# Recognizing a putative pre-16S rRNA nuclease with a helical minibinder

An isoleucine sits on a loop of the putative pre-16S rRNA nuclease from Actinomycetota, offering a branched, nonpolar side chain among polar neighbours. Around it, the binding site takes in short strands, an acidic patch, a helical face and a loop bearing arginines. The binder is a 64-residue miniprotein that lays two helices across this surface.

Target sequence: MRSLGIDLGSKRVGVAMSDSSGTIASPLTVIVRGPNRAQDHKKIQQLIDEYEVDCVVVGMPISMSGKLGTAANSAQDEISEMRNTLTVPIYSYDERLTSKTANDSMIMANMKAQARRRIVDKIAAAVMLQGWLDHADRKKS

Starting binder sequence: SSPLERFDKLIEEERNRRFERIEREDYEEVKEEIKYASEEDREFLLKALKFLERNMERFKRLNQ

Predicted complex (target, then binder):
Amino acid sequence: MRSLGIDLGSKRVGVAMSDSSGTIASPLTVIVRGPNRAQDHKKIQQLIDEYEVDCVVVGMPISMSGKLGTAANSAQDEISEMRNTLTVPIYSYDERLTSKTANDSMIMANMKAQARRRIVDKIAAAVMLQGWLDHADRKKS
Amino acid sequence: SSPLERFDKLIEEERNRRFERIEREDYEEVKEEIKYASEEDREFLLKALKFLERNMERFKRLNQ
Repeated sequence: MRSLGIDLGSKRVGVAMSDSSGTIASPLTVIVRGPNRAQDHKKIQQLIDEYEVDCVVVGMPISMSGKLGTAANSAQDEISEMRNTLTVPIYSYDERLTSKTANDSMIMANMKAQARRRIVDKIAAAVMLQGWLDHADRKKS
Repeated sequence: SSPLERFDKLIEEERNRRFERIEREDYEEVKEEIKYASEEDREFLLKALKFLERNMERFKRLNQ
């Protein structure tokens, strides 16, 4: 089962890809945001078609503060749009949920503060996707 | 095996070569970024580098 990991940033979308066995998450590319979300989602669909992706995993920014409502609402709206346009199931993943990625989740939070480096965006997507692949709740077996 | 099965295997092998190439390029890019990074950035980039190294090693075992 091949999965595509998505890190929704304001200026860039980080993209990661699993191997065909769903074991290893690798950074793939960065999509620079276009004039609208529909164009960004077309680029995601092109990757789905090219690599024969079976599902998409979107990292969810979740915090304990009231800012969660604004950021979470924006991410949920975009996920809903993607569900209407992408041809595969979409899962959302709370990056805080795995012991293997607890330290890696702190790394991603700090790397997003460095928003100038495109390499950081796609590595963050890969770390998120790797957490999802390793997490028991996704019922991979 | 059927021609379609052989074609599918060739496509997957090319995808794996592409992923390995991308990871190697990312690894070198992160190494270069570390040279000029602040102390805070360097710590995070070193962890990213370890993630990429682990991935490249895991791909070798997976392809065995």

All structures and outcomes here are computed, so statements about binding describe predicted interface quality, untested by experiment.

The loop isoleucine is target I24, initially surrounded by N55, R58, F59 and L62 of binder helix 2. Binder helix 1 runs from target R2 and the acidic patch, E50 and E52, toward target R117. Each variant mutates the incumbent, the best binder so far, and is compared with it. Mutations arrive in groups, so their individual roles can only be inferred.

## The I24 loop and the charged edge

Variant 1 combines I22W, E33D, L52M and F59L, and the predicted effect is strongly negative. In the incumbent, binder E33 forms a salt bridge with target R117, binder L52 rests on target P27, and binder F59 covers target I24 and S26. The variant cannot be placed reliably on the target. A shorter acid or a crowding tryptophan could be responsible, but there are no new contacts to judge by.

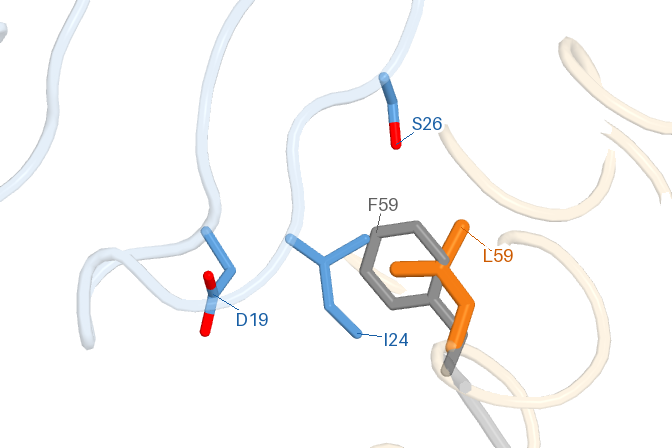
F59L beside target D19, I24 and S26, with the old side chain gray, the new one orange and target residues blue. In every panel, a dashed line is a polar contact in that particular model; some don't hold up in repeat predictions, and the text doesn't count them.

For variant 2, with E12D, R15K, E33L and F44M, the predicted effect is negative. Binder D12 still pairs with target R2 but gives up the hydrogen bond to target S20, and binder K15 lacks the salt bridge to target E52. Target R117 loses its pairing with binder positions 33 and 41. These polar losses may outweigh the new contact between binder M44 and target M111.

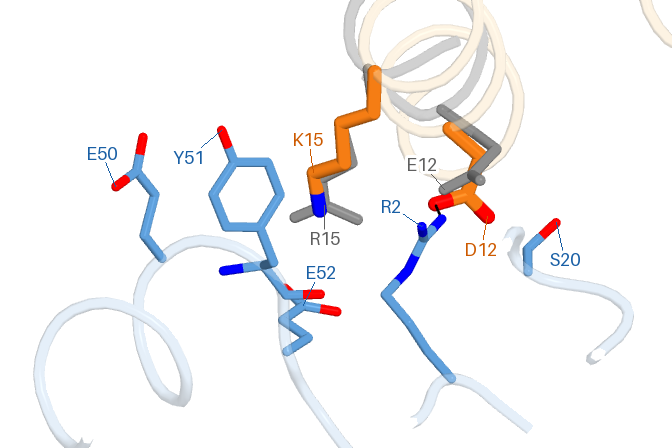
R15K and E12D with target R2, S20, E50, Y51 and E52.

Variant 3 carries E12K, R15K, L45E and K47A, also with a negative predicted effect. Reversing the charge at binder position 12 removes its salt bridge to target R2, a plausible cost. This time binder K15 retains target E52, while binder E45 gains a salt bridge to target R117 and binder A47 lies against target M106 and I107. New contacts alone do not make a better interface.

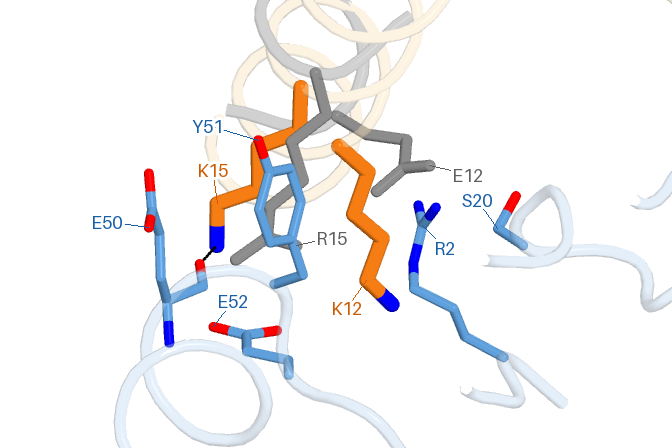
R15K and E12K near target R2, S20, E50, Y51 and E52.

In variant 4, L4I, R15D, R18N and F59Y have a roughly neutral predicted effect, and the incumbent stays. Binder position 18 lets go of target E50 and Y51. However, binder D15 takes over from E12 as the partner of target R2, replacing a like-charge encounter with an attraction, and binder Y59 hydrogen-bonds to target S26. Gains and losses appear to balance.

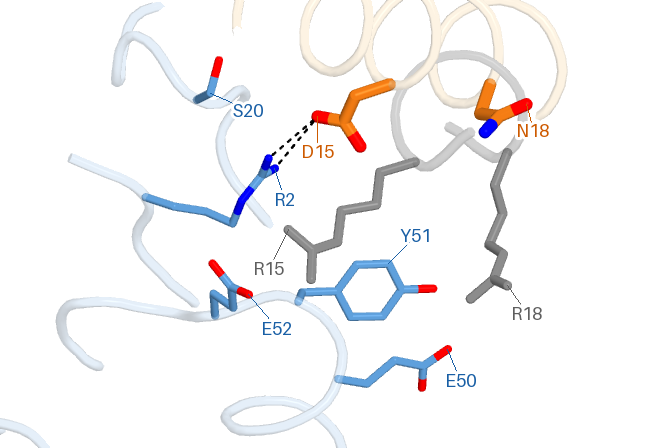
R15D and R18N facing target R2, S20, E50, Y51 and E52.

## The arginine loop and the acidic patch

Variant 5 introduces E33K, D41E, F44K and R54M. The predicted effect is large and negative. Binder E41 preserves a salt bridge to target R117, but binder K33 now puts a positive charge beside that arginine. Binder K44 also abandons the phenylalanine's packing against target N110. Adding lysines near a basic loop probably turns attraction into repulsion.

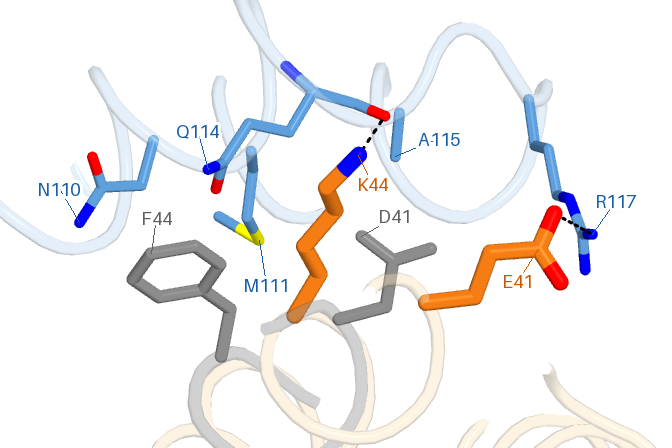
F44K and D41E among target N110, M111, Q114, A115 and R117.

R15N and R18N make up variant 6, whose predicted effect is strongly negative. The original arginines pair with target E52 and E50, and with asparagines in their place no dependable binding arrangement emerges. Variant 4 tolerates losing both arginines, which suggests that its D15 or Y59 supplies compensation missing here.

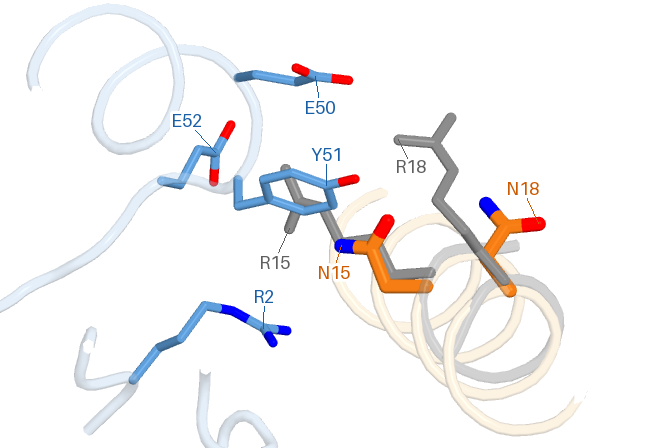
R15N and R18N alongside target R2, E50, Y51 and E52.

## The surface beneath helix 2

With E12F, L52M, N55A and R58Q, variant 7 has a strongly negative predicted effect. Binder A55 cannot reproduce the asparagine's hydrogen bond to the backbone of target A25, and binder Q58 loses the bond to the backbone of target T23. Binder F12 only grazes target R2, while binder M52 shifts from target P27 to I123. Removing polar anchors from both helices is a likely cause.

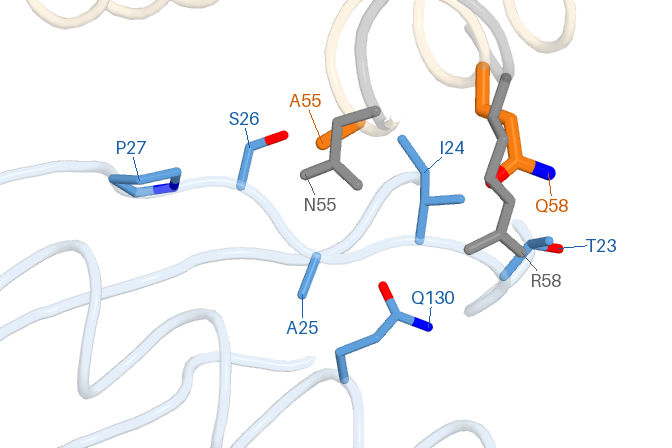
N55A and R58Q against target T23 through P27 and Q130.

Variant 8 pairs A37L with F44D, and again the predicted effect is strongly negative. Before mutation, binder A37 brushes target R117 from the connecting loop, and binder F44 leans on target N110. The new complex is too uncertain to interpret. An aspartate may be costly to bury where a ring lay, though the larger loop residue could also interfere.

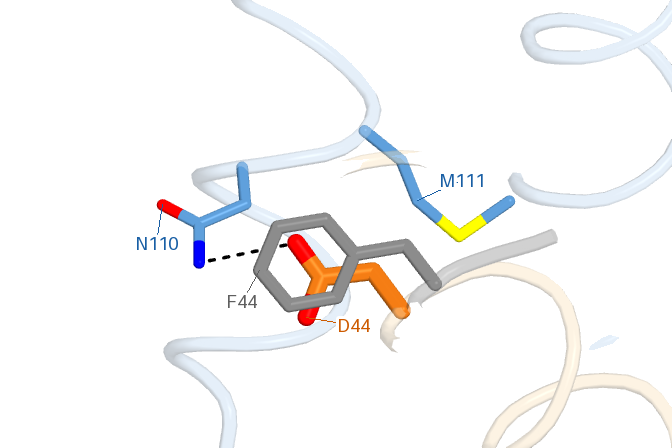
F44D next to target N110 and M111.

Variant 9 brings Y36H and N55Q, with a positive predicted effect. Binder position 36 has no lasting target contact in either form. Binder Q55, one methylene longer than asparagine, keeps the hydrogen bond to the backbone of target A25 and also reaches target Q130. This link between a target strand and helix is the likelier source of the gain. Both mutations pass into the new incumbent.

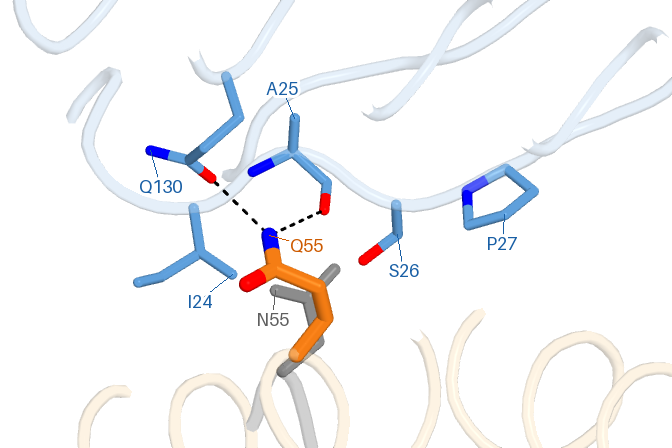
N55Q with target I24, A25, S26, P27 and Q130.

E12F and R58S give variant 10 a large negative predicted effect. Binder F12 forfeits the salt bridge to target R2, and binder F19 loses contact with target Y51. Binder S58 still touches target I24, though serine offers much less surface than arginine. Either mutation could contribute, and E12F also appears in the similarly poor variant 7.

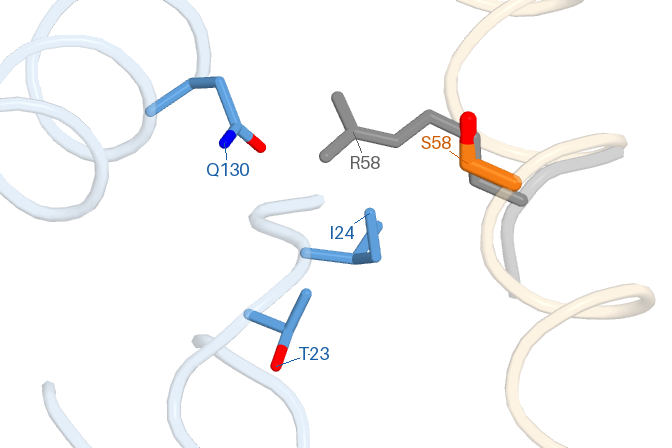
R58S near target T23, I24 and Q130.

Variant 11 contains R18Y, L52M, R58Y and L62Q; its predicted effect is strongly negative. Binder Y58 gains a hydrogen bond to target D19, but binder Q62 withdraws from target D19 and I24, and binder M52 leaves target P27. Meanwhile, binder positions 18 and 15 lose their salt bridges to target E50 and E52. A local gain seems unable to offset such widespread losses.

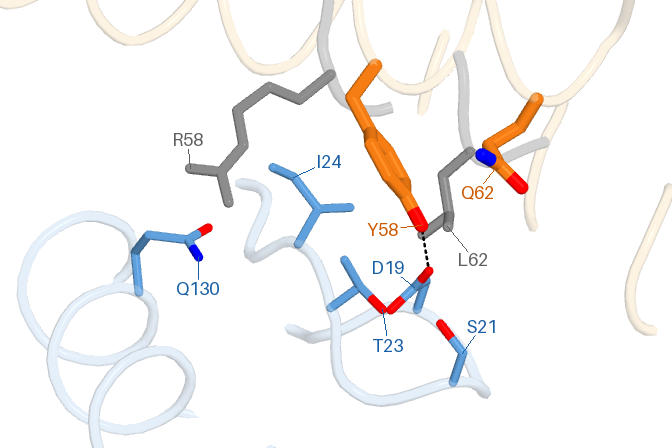
R58Y and L62Q beside target D19, S21, T23, I24 and Q130.

For K9R, A48I, R58K and F59H in variant 12, the predicted effect is positive. Binder I48 meets target I123 as alanine did, presumably filling the space more completely. Binder K58 maintains contact with target I24, and binder H59 settles against that residue, which the incumbent's phenylalanine only skims. Binder R9 stays clear of the target. Closer packing may explain the result, and all four mutations are carried forward.

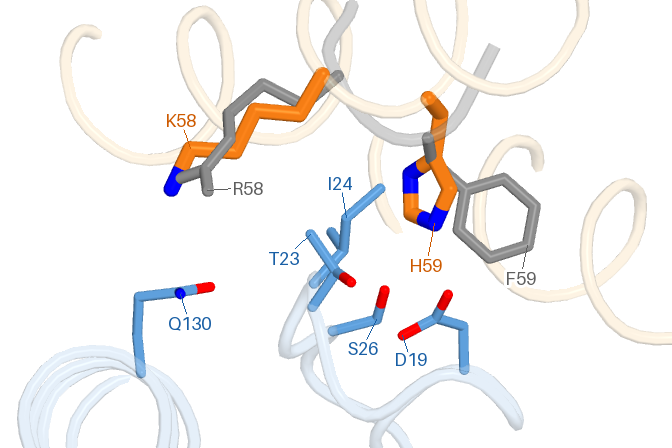
R58K and F59H around target D19, T23, I24, S26 and Q130.

## The target's helical face

Variant 13 combines E12T with the reversion I48A, and the predicted effect is negative. Binder T12 loses the glutamate's interactions with target R2 and S20. Binder A48 still meets target I123, but with only a methyl group. The result fits a preference for glutamate at 12, bulk at 48, or both.

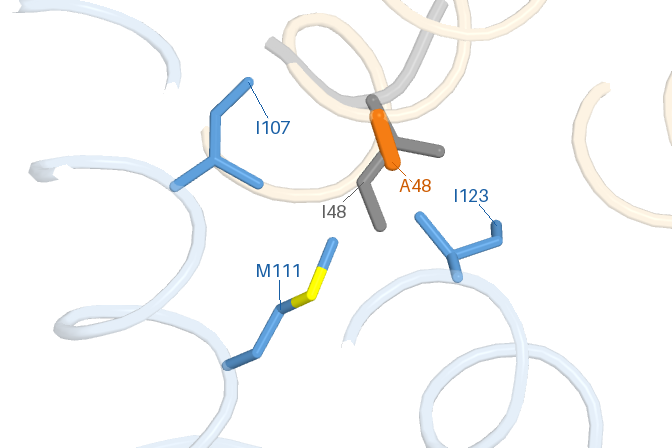
I48A facing target I107, M111 and I123.

In variant 14, N16Y, D41I, K47Y and K50N produce a negative predicted effect. The incumbent's D41 hydrogen-bonds to target Q114 and pairs with target R116 and R117, none of which an isoleucine side chain can do. Binder positions 47 and 50 also release target N103, with Y47 turning to target M108. A new hydrogen bond from binder Y16 to target D19 apparently does not compensate.

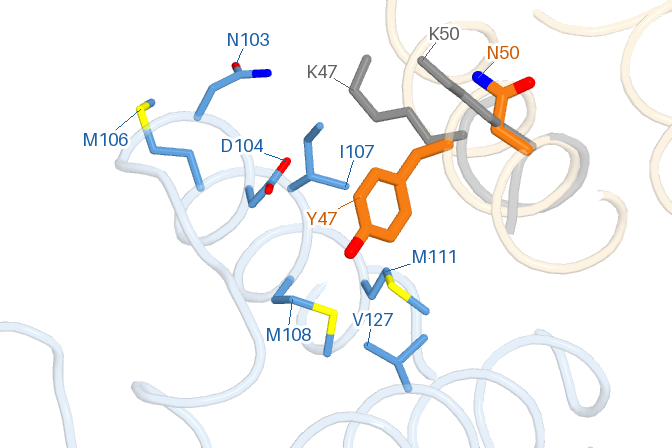
K47Y and K50N along target N103, D104, M106, I107 and M108.

Variant 15 introduces D8E, E23Q, D26Q and F51W, for a positive predicted effect. Binder W51 retains the packing against target A126 and V127, extends it to target I107 and hydrogen-bonds to target D104. An indole, with its broad ring and NH donor, suits a nonpolar patch bordered by an acid. Binder Q26 exchanges a salt bridge with target K122 for a hydrogen bond, lies against target P27 and L28, and bonds to the latter's backbone. Either position could drive the gain, since binder Q23 loses its bond to target S26 and binder E8 lies off the interface. This variant becomes the incumbent.

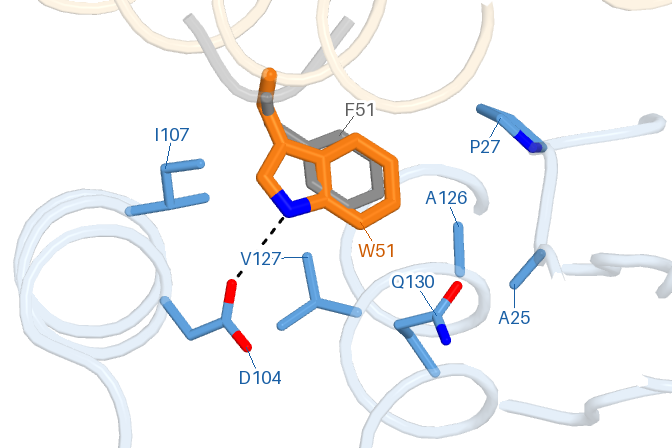
F51W among target D104, I107, A126, V127 and Q130.

## The margins of the two helices

The mutations R54H and H59N in variant 16 have an essentially neutral predicted effect and are not retained. Binder R54 has only a glancing contact with target N103 to lose. Binder N59 gives up target D19 but stays on target I24, suggesting that a ring is optional here.

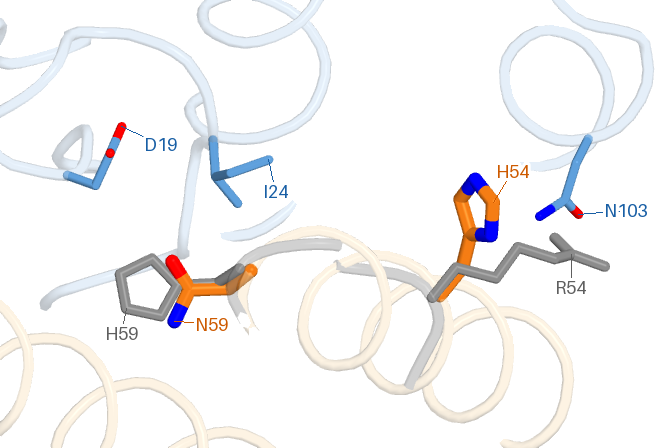
H59N and R54H with target D19, I24 and N103.

Variant 17 carries R18Q and F44A; the predicted effect is about neutral, leaving the incumbent in place. Binder Q18 trades its hold on target E50 for a hydrogen bond to target R2. Binder A44 keeps target N110 and Q114 but loses target M111 and V120. New packing by binder K47, I48 and L52 may make up for the missing ring.

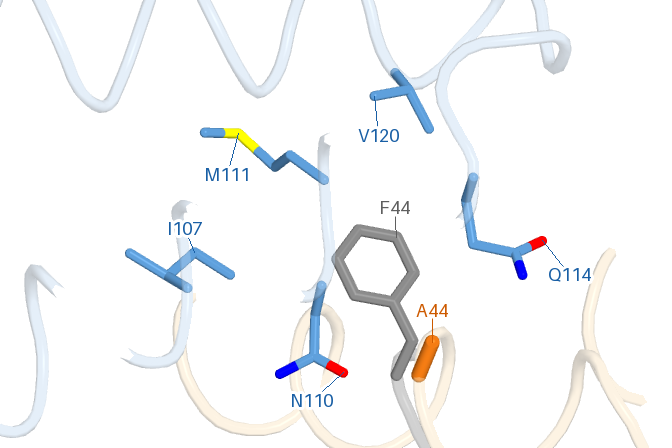
F44A beside target I107, N110, M111, Q114 and V120.

With R15K and L52K, variant 18 has a negative predicted effect. Binder K15 preserves the salt bridge to target E52. Binder K52, however, scarcely reaches target P27, and nearby binder Q55 loses both its packing against target I24 and its bond to target A25. A charge in the leucine's nonpolar seat may unsettle this part of the interface.

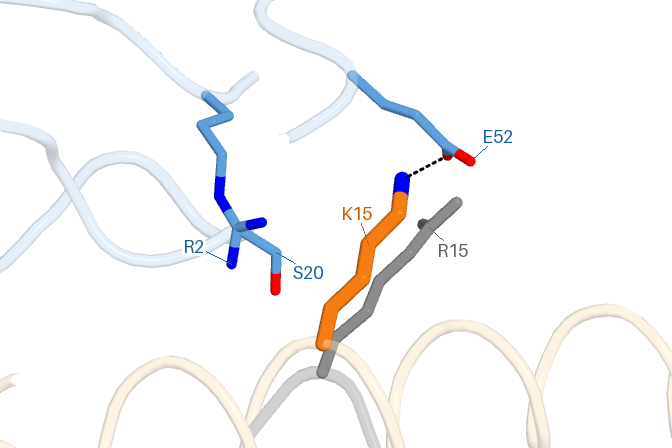
R15K near target R2, S20 and E52.

## The interface as a whole

The best design is variant 15, whose interface is confidently predicted and ranks far above that of the starting binder. It accumulates D8E, K9R, E23Q, D26Q, Y36H, A48I, F51W, N55Q, R58K and F59H.

Final binder sequence: SSPLERFERLIEEERNRRFERIQREQYEEVKEEIKHASEEDREFLLKILKWLERQMEKHKRLNQ

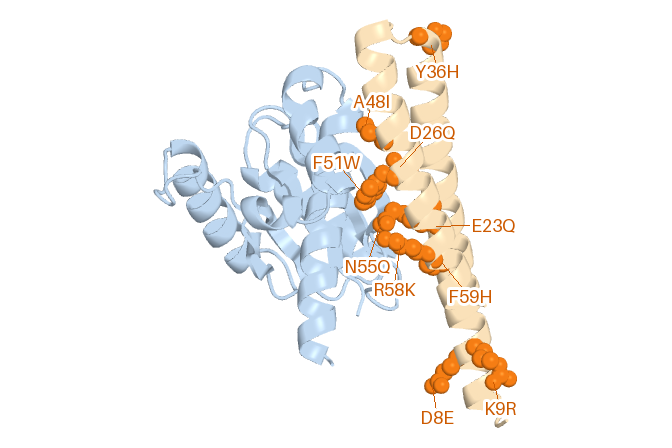
The whole final complex, with the target pale blue, the binder pale orange and side chains that differ from the start as orange spheres.

The predictions favor a nonpolar core on binder helix 2: I48 against target I123, W51 across target I107, A126 and V127, and L52 on target P27. Binder F19 and I22 add packing from helix 1, while binder K58, H59 and L62 enclose target I24. Around this core, the favored design places glutamines at binder positions 26 and 55, each long enough to join the target's backbone to one of its polar side chains.

At the edges, the predictions favor acids at binder positions 33 and 41, facing target R117, and glutamate at binder position 12, near target S20. Binder arginines at 15 and 18 complement target E52 and E50, although other polar residues can serve when they find new partners. Binder position 44 accepts phenylalanine or alanine, and position 59 tolerates several side chains.

The changes to avoid, all judged in combination with others, are a positive charge at binder position 33, either charge at 44, methionine or lysine at 52, an uncharged residue at 58, replacement of E12, and removal of polar anchors with nothing to take their place.